# Mutations in a nanobody directed at the molybdopterin synthase sulfur carrier subunit

The target is the sulfur carrier subunit of molybdopterin synthase, a small protein involved in molybdenum cofactor biosynthesis. Its site combines an exposed, largely hydrophobic stretch of β-sheet with neighboring loops, the edge of a helix and the C-terminal tail.

Target sequence: MINVLFFAQVRELVGADSLTLAPEFSTVEAVRQHLVAQEGRWALALEEGKLLAAVNQTLVSFDHPVADGDEVAFFPPVTGG

Starting nanobody (VHH): QVQLQESGGGLVQAGGSLRLSCAASGRIEDLFFVGWYRQAPGKERELVATINRDGYTYYADSVRGRFTIARDNAKNTVYLQMNSLNPEDTAVYYCNALDLDRRDYDMTAYWGQGTQVTVSS

Co-folded model of the target and the binder:
Amino acid sequence: MINVLFFAQVRELVGADSLTLAPEFSTVEAVRQHLVAQEGRWALALEEGKLLAAVNQTLVSFDHPVADGDEVAFFPPVTGG
Amino acid sequence: QVQLQESGGGLVQAGGSLRLSCAASGRIEDLFFVGWYRQAPGKERELVATINRDGYTYYADSVRGRFTIARDNAKNTVYLQMNSLNPEDTAVYYCNALDLDRRDYDMTAYWGQGTQVTVSS
């Protein structure tokens, strides 16, 4: 199983802290596209270009591989303050 | 509260090297992600490199192979070694720390004031 976590504004928009997925996705982008396919708040929260990701607490690009047992976190971009 | 202070910026010729430092006010090994962003004139701030608490690194494609991020927990400092610099690397470089709290799924970001890097042709 893959454990998917949602932080901050992403968590608020999707209305969930986490979910689990079957390990049938090869990359972070594949996970994102699967979730976005639910449309509505998912498409808004996980909009391409408005999202950062980590795999096992390591910041990654969206083409980074995902494997069974991985933790994938999605969170908003860190913009300048 | 974490305070971050960058140093090491300056003017350098193309092909040159520069090392940036980011000193933190707390124990740096307690920070989740520490890294560097940069902002060139007229552009959005972009991620350059990060290092997580376990020492795993991430690099933007534009700097991979030329830049190296490292941390020194004893000095409470993160370094960005920048080699083979070109004019497109000219930007203000900001140290950033990011904490993802897995108990309440909250996110806190800390920023330094920035240090200017200018690469002349």

Residues are numbered sequentially along each chain, not by an antibody scheme. All structures and effects described here are computed, and none has been confirmed by experiment. Each candidate is made from, and compared with, the best design so far, called the reference. Mutations are always in the binder, and target residues are marked as such.

## F to T at position 32 and R to Y at position 102

In CDR1, F32 rests against target Q57. In CDR3, R102 lies on target F7 and forms a salt bridge with target E71. The pair is predicted to improve binding and is carried forward. T32 makes no stable contact, while Y102 covers target L5, F7 and Q57. An aromatic ring may suit this partly hydrophobic patch better than a charge, although the two mutations are not separated.

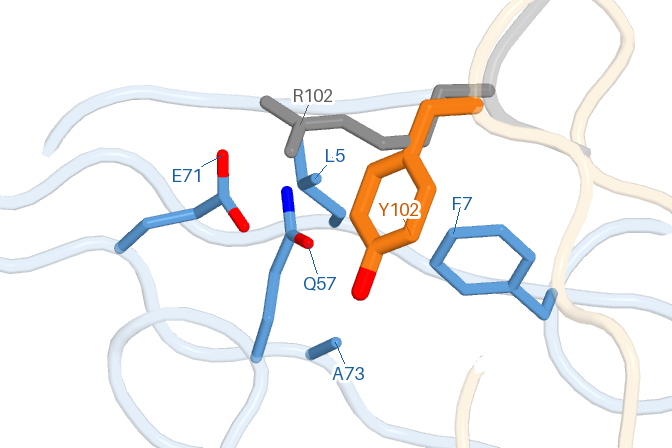
R to Y at position 102 beside target L5, F7, Q57 and E71, with the old side chain in gray, the new one in orange and target residues in blue. Dashes in these pictures mark polar contacts in a single prediction; the description keeps to bonds found in a majority of the models.

## L to F at position 31

L31, in CDR1, has no persistent contact with the target. Predicted binding is improved, and the candidate becomes the reference. F31 also stays off the target, but framework Y37 now meets target V78. The benefit may be indirect, through the shape of the loop.

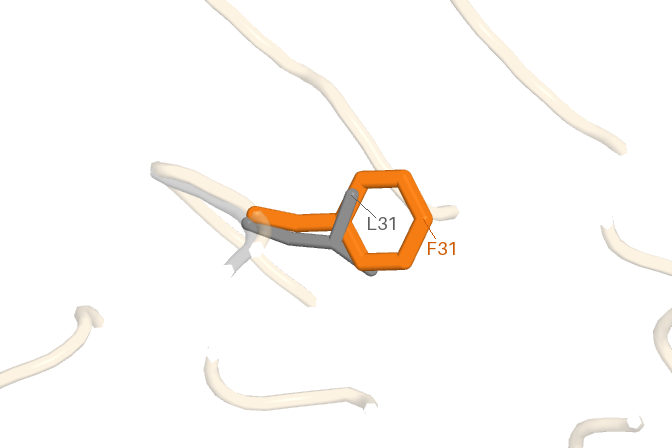
L to F at position 31, with no target residue near enough to draw.

## Y to D at position 58 and Y to A at position 102

Y58 of CDR2 covers target L59 and V60, and Y102 contacts target L5, F7, Q57 and E71. Predicted binding is greatly reduced. D58 loses its hold, A102 only grazes target F7, and framework W111 loses a hydrogen bond to the target T79 backbone. Removing both rings probably uncovers too much hydrophobic surface.

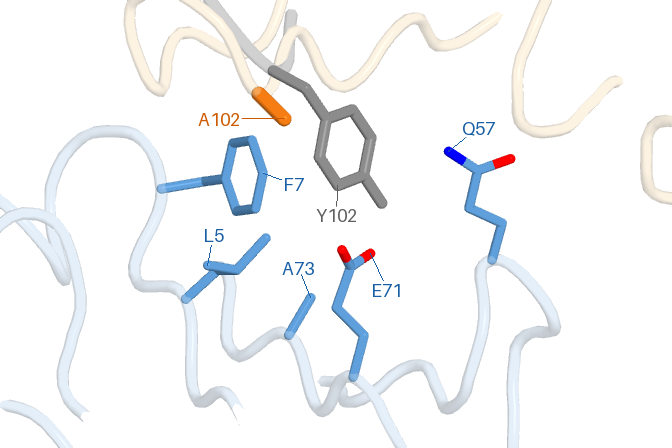
Y to A at position 102, with target L5, F7, Q57 and E71.

## F to S at position 33 and Y to R at position 105

F33 of CDR1 spans target Q57, T58 and L59. Y105 of CDR3 lies against target L5, F7, R11 and D17, and its backbone hydrogen-bonds to target A8 and R11. The candidate is predicted to impair binding severely. S33 hardly reaches target L59, and binder N52 loses its bond to the target Q57 backbone. R105 keeps the packing but trades the bond to target R11 for one to the target D17 backbone. Either lost ring could be responsible.

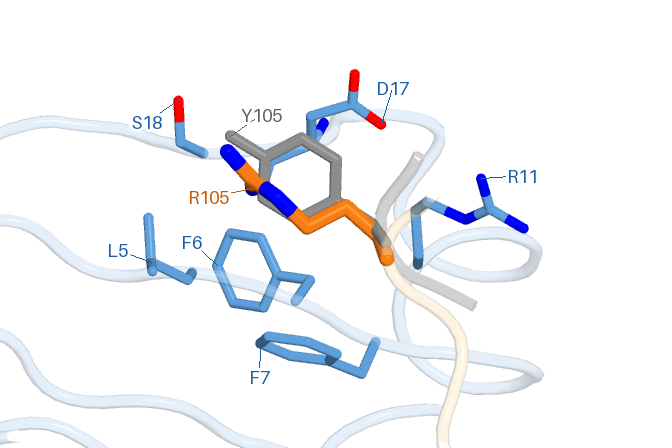
Y to R at position 105, with target L5, F7, R11 and D17.

## Y to V at position 58

Y58 sits over target L59 and V60. With this single mutation, predicted binding is reduced. V58 only brushes target T58 and L59, which suggests that a hydrophobic side chain here also needs reach.

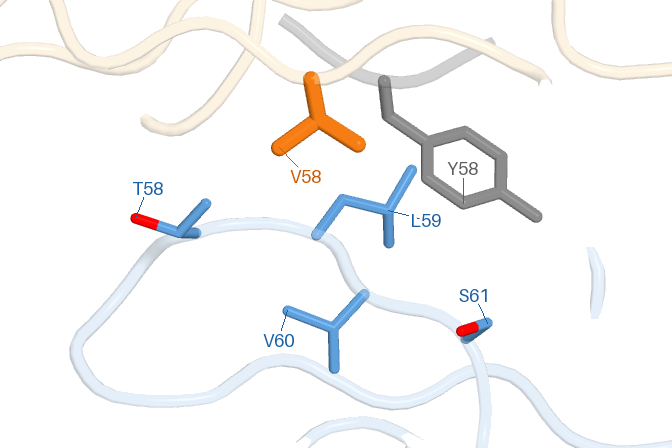
Y to V at position 58, with target T58, L59, V60 and S61.

## Y to L at position 58, Y to H at position 105 and D to E at position 106

Y58 covers target L59 and V60, Y105 lies between target F7 and R11, and D106 of CDR3 forms a salt bridge with target R11. Predicted binding is sharply reduced. L58 and H105 keep their packing partners, and H105 adds bonds to the backbone of target F6 and D17. However, neither H105 nor E106 retains its bond to target R11. That loss is a plausible cause, and the salt bridge may depend on side-chain length as well as charge.

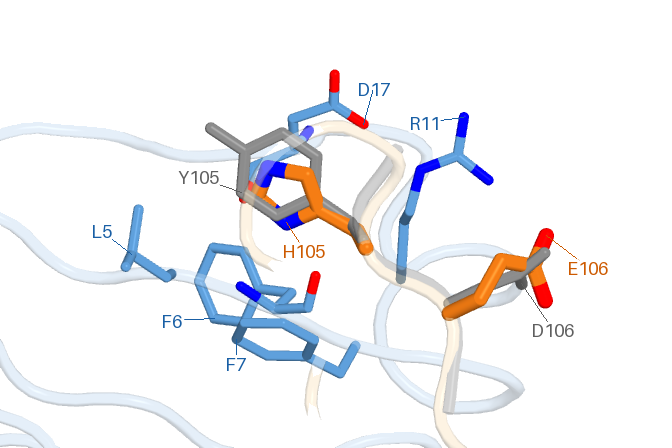
Y to H at position 105 and D to E at position 106, with target F7, R11 and D17.

## F to K at position 33

F33 lies along target Q57, T58 and L59. This mutation alone is predicted to impair binding severely. K33 retains only target L59. Binder Y37 and L47 lose their packing, and N52 its bond to the target Q57 backbone. The ring probably seats the surrounding interface in a way that a flexible, charged chain cannot.

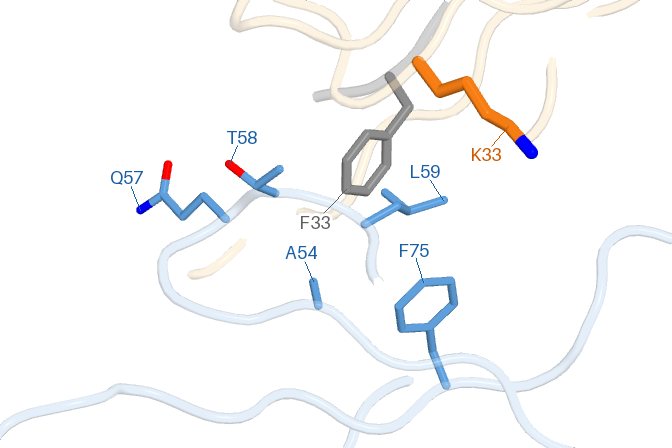
F to K at position 33, with target Q57, T58, L59 and F75.

## V to M at position 34, T to P at position 57 and Y to F at position 58

V34 (CDR1) and T57 (CDR2) make no lasting target contact, while Y58 covers target L59 and V60. Predicted binding is improved, and all three mutations enter the reference. F58 additionally reaches target S61, and binder L47 leaves target L59. M34 and P57 remain off the target, though they might stabilize their loops. This candidate cannot assign the gain to any one of them.

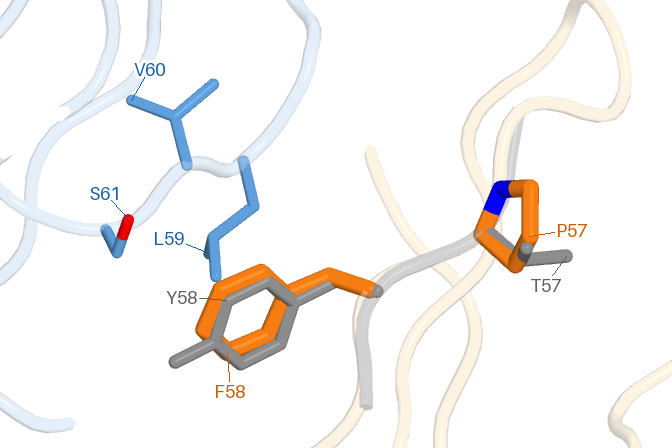
Y to F at position 58 and T to P at position 57, with target L59, V60 and S61.

## Y to N at position 56 and Y to V at position 102

Y56 of CDR2 skims target T58, and Y102 contacts target L5, F7 and Q57. Predicted binding is essentially unchanged, so the reference stays. N56 remains peripheral, and V102 touches only target F7. A smaller hydrophobic contact may therefore suffice at position 102.

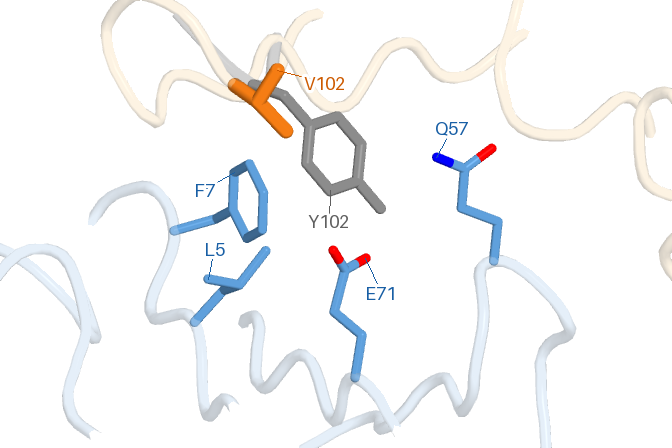
Y to V at position 102, with target L5, F7, Q57 and E71.

## T to I at position 32, N to Y at position 52 and L to I at position 100

T32 has no stable contact. N52 of CDR2 hydrogen-bonds to target T58 and the target Q57 backbone, and L100 of CDR3 rests on target F7 and F75. Predicted binding is greatly reduced. The complex cannot be modelled reliably, so the new contacts are unknown. A bulky ring could disrupt the close polar fit at position 52, but the other mutations may contribute.

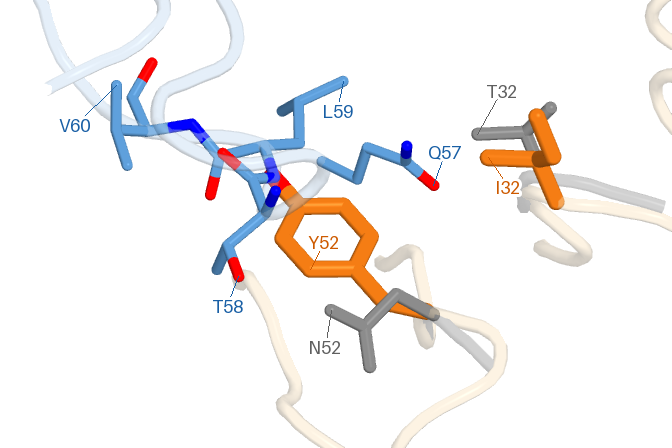
N to Y at position 52 and T to I at position 32, with the candidate laid onto the earlier design's pose beside target Q57, T58 and L59.

## Y to V at position 102 and M to W at position 107

Y102 contacts target L5, F7 and Q57, while M107 of CDR3 lies on target F75 and P76. The pair is predicted to impair binding strongly. V102 again keeps only target F7. W107 contacts target A8, P76 and V78 but not F75, and binder Y105 loses target F7. Because V102 is tolerated alongside N56, the bulk of W107 is the likelier cause.

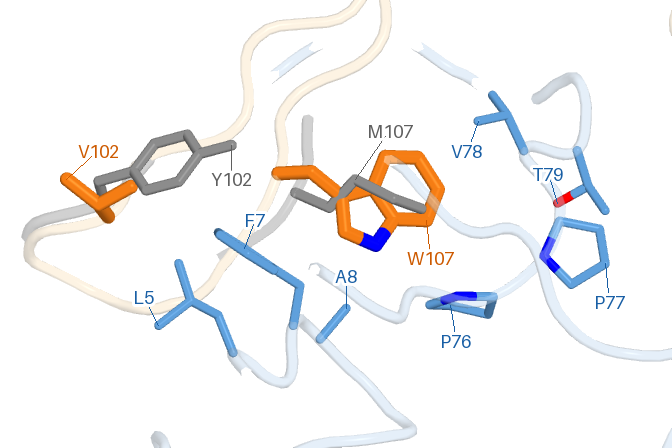
M to W at position 107 and Y to V at position 102, with target F7, A8, P76 and V78.

## D to N at position 54

D54, in CDR2, has no consistent target contact. Predicted binding is about the same, and the mutation is not kept. N54 is equally uninvolved, so charge here appears to matter little.

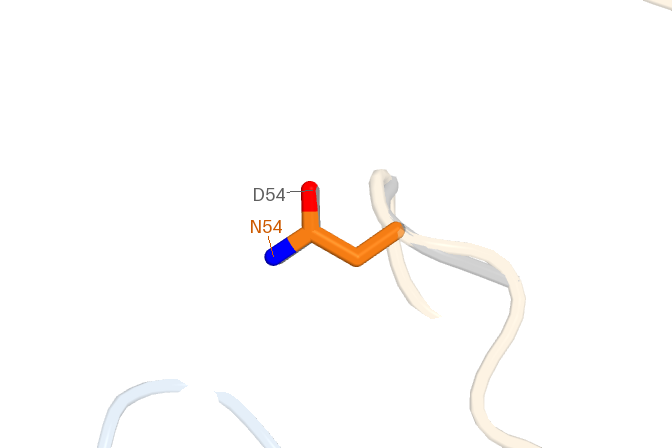
D to N at position 54, with no target residue within drawing range.

## F to Y at position 58 and L to I at position 98

F58 covers target L59, V60 and S61, and L98 of CDR3 bridges target F75 and V78. Predicted binding is reduced. Y58 gains hydrogen bonds to target S61 and contact with target H64. I98 loses target F75, which binder F33 now touches, and binder Y37 loses target V78. The added polar contacts apparently do not offset the altered hydrophobic packing.

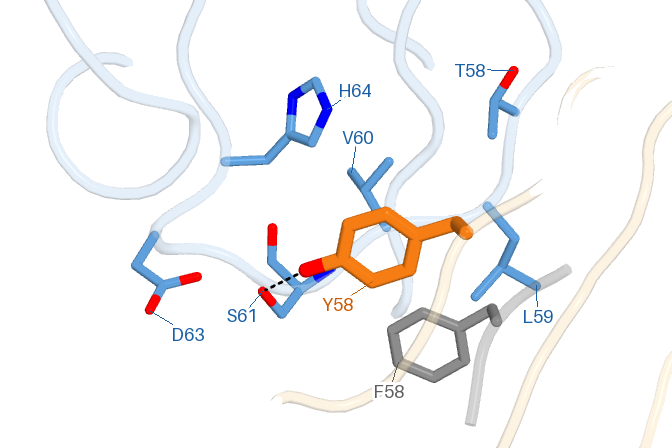
F to Y at position 58, with target L59, V60, S61 and H64.

## F to Y at position 58

F58 again starts on target L59, V60 and S61. Predicted binding is effectively unchanged, and the reference keeps F58. Y58 covers the same residues, so either ring seems adequate. This points to I98 as the liability in the previous candidate, and to M34, P57 or both as the source of the earlier gain.

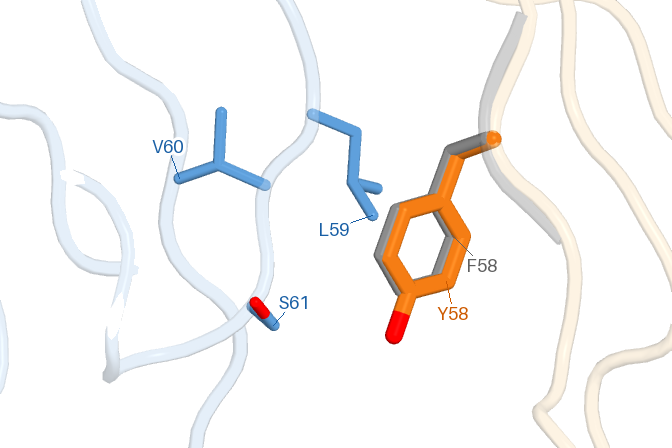
F to Y at position 58, with target L59, V60 and S61.

## F to I at position 33, L to S at position 98 and D to Q at position 106

F33 spans target Q57 to L59, L98 contacts target F75 and V78, and D106 pairs with target R11. Together the mutations are predicted to impair binding severely. All three new side chains make only glancing contact, and hydrogen bonds from binder N52 to target Q57 and from binder Y105 to target R11 disappear. The losses probably add up.

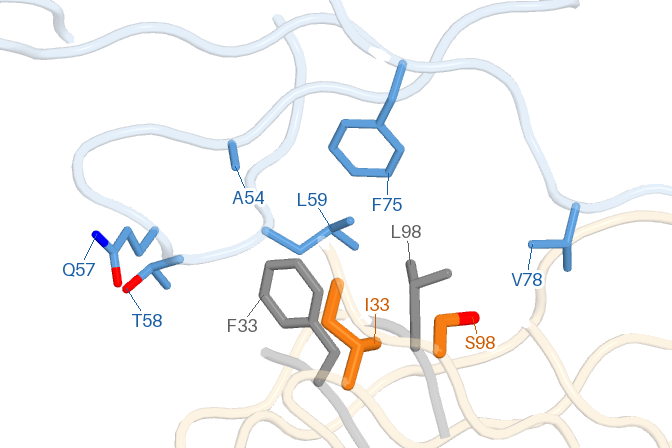
F to I at position 33 and L to S at position 98, with target Q57, L59, F75 and V78.

## N to L at position 96, Y to F at position 102 and Y to Q at position 105

In CDR3, N96 grazes target V78, Y102 contacts target L5, F7 and Q57, and Y105 lies against target L5, F7, R11 and D17. Predicted binding is greatly reduced. L96 packs against target V78 as binder Y37 loses it, and F102 preserves the old contacts. Q105 adds hydrogen bonds but no longer packs against target L5 or R11. The missing ring is a plausible, though not isolated, cause.

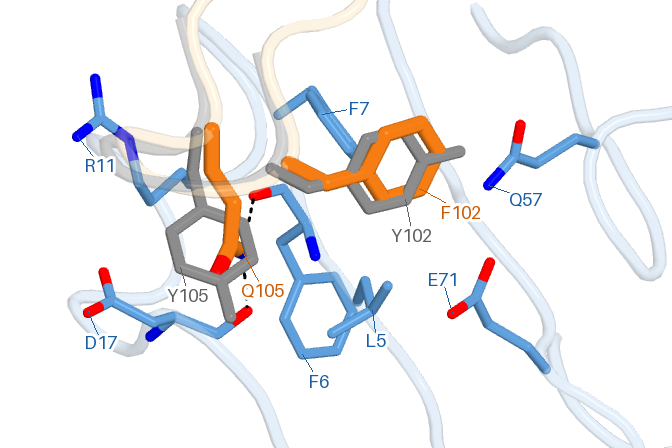
Y to Q at position 105 and Y to F at position 102, with target L5, F7, R11 and D17.

## N to Y at position 52 and Y to W at position 102

N52 hydrogen-bonds to target Q57 and T58, and Y102 rests on target L5, F7 and Q57. Predicted binding is sharply reduced, and no dependable binding arrangement emerges. Both candidates with Y52 behave this way, which implicates it without clearing W102.

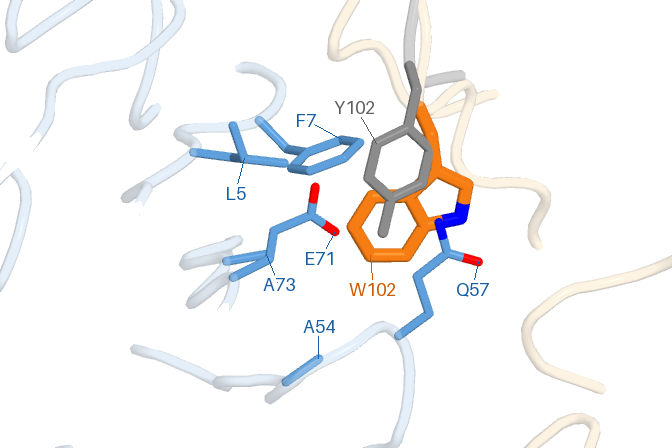
Y to W at position 102, with target L5, F7, Q57 and E71.

## Final design and what the target favors

The best design is the reference carrying F31, T32, M34, P57, F58 and Y102. Its predicted binding is greatly improved over the start, and its interface is modelled with confidence.

Final sequence: QVQLQESGGGLVQAGGSLRLSCAASGRIEDFTFMGWYRQAPGKERELVATINRDGYPFYADSVRGRFTIARDNAKNTVYLQMNSLNPEDTAVYYCNALDLDYRDYDMTAYWGQGTQVTVSS

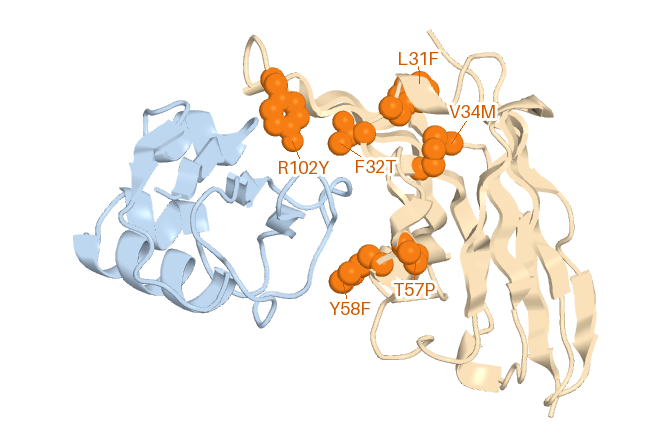
The final complex, with the target in pale blue, the binder in pale orange and side chains that differ from the start as orange spheres.

The predictions favor broad hydrophobic coverage secured by a few polar contacts. The target Q57 to S61 loop is best met by binder F33, an aromatic F or Y at position 58, and the small hydrogen-bonding N52. Target F7, F75, P76 and V78 are covered by binder L98, L100 and M107, with framework Y37 and W111 on the tail. Position 102 appears to suit an uncharged side chain that reaches target F7. Around target R11, the favored pair is binder Y105 and D106, although neither is tested alone. Positions outside the interface, such as 31, can also improve predicted binding.

The predictions disfavor K at position 33 and V at position 58. With less certainty, because the mutations come in groups, they disfavor other replacements of F33, bulky rings at positions 52 and 107, and substitutions at positions 98, 105 and 106. Extra hydrogen bonds do not rescue the predicted binding of candidates that give up established packing or the salt bridge.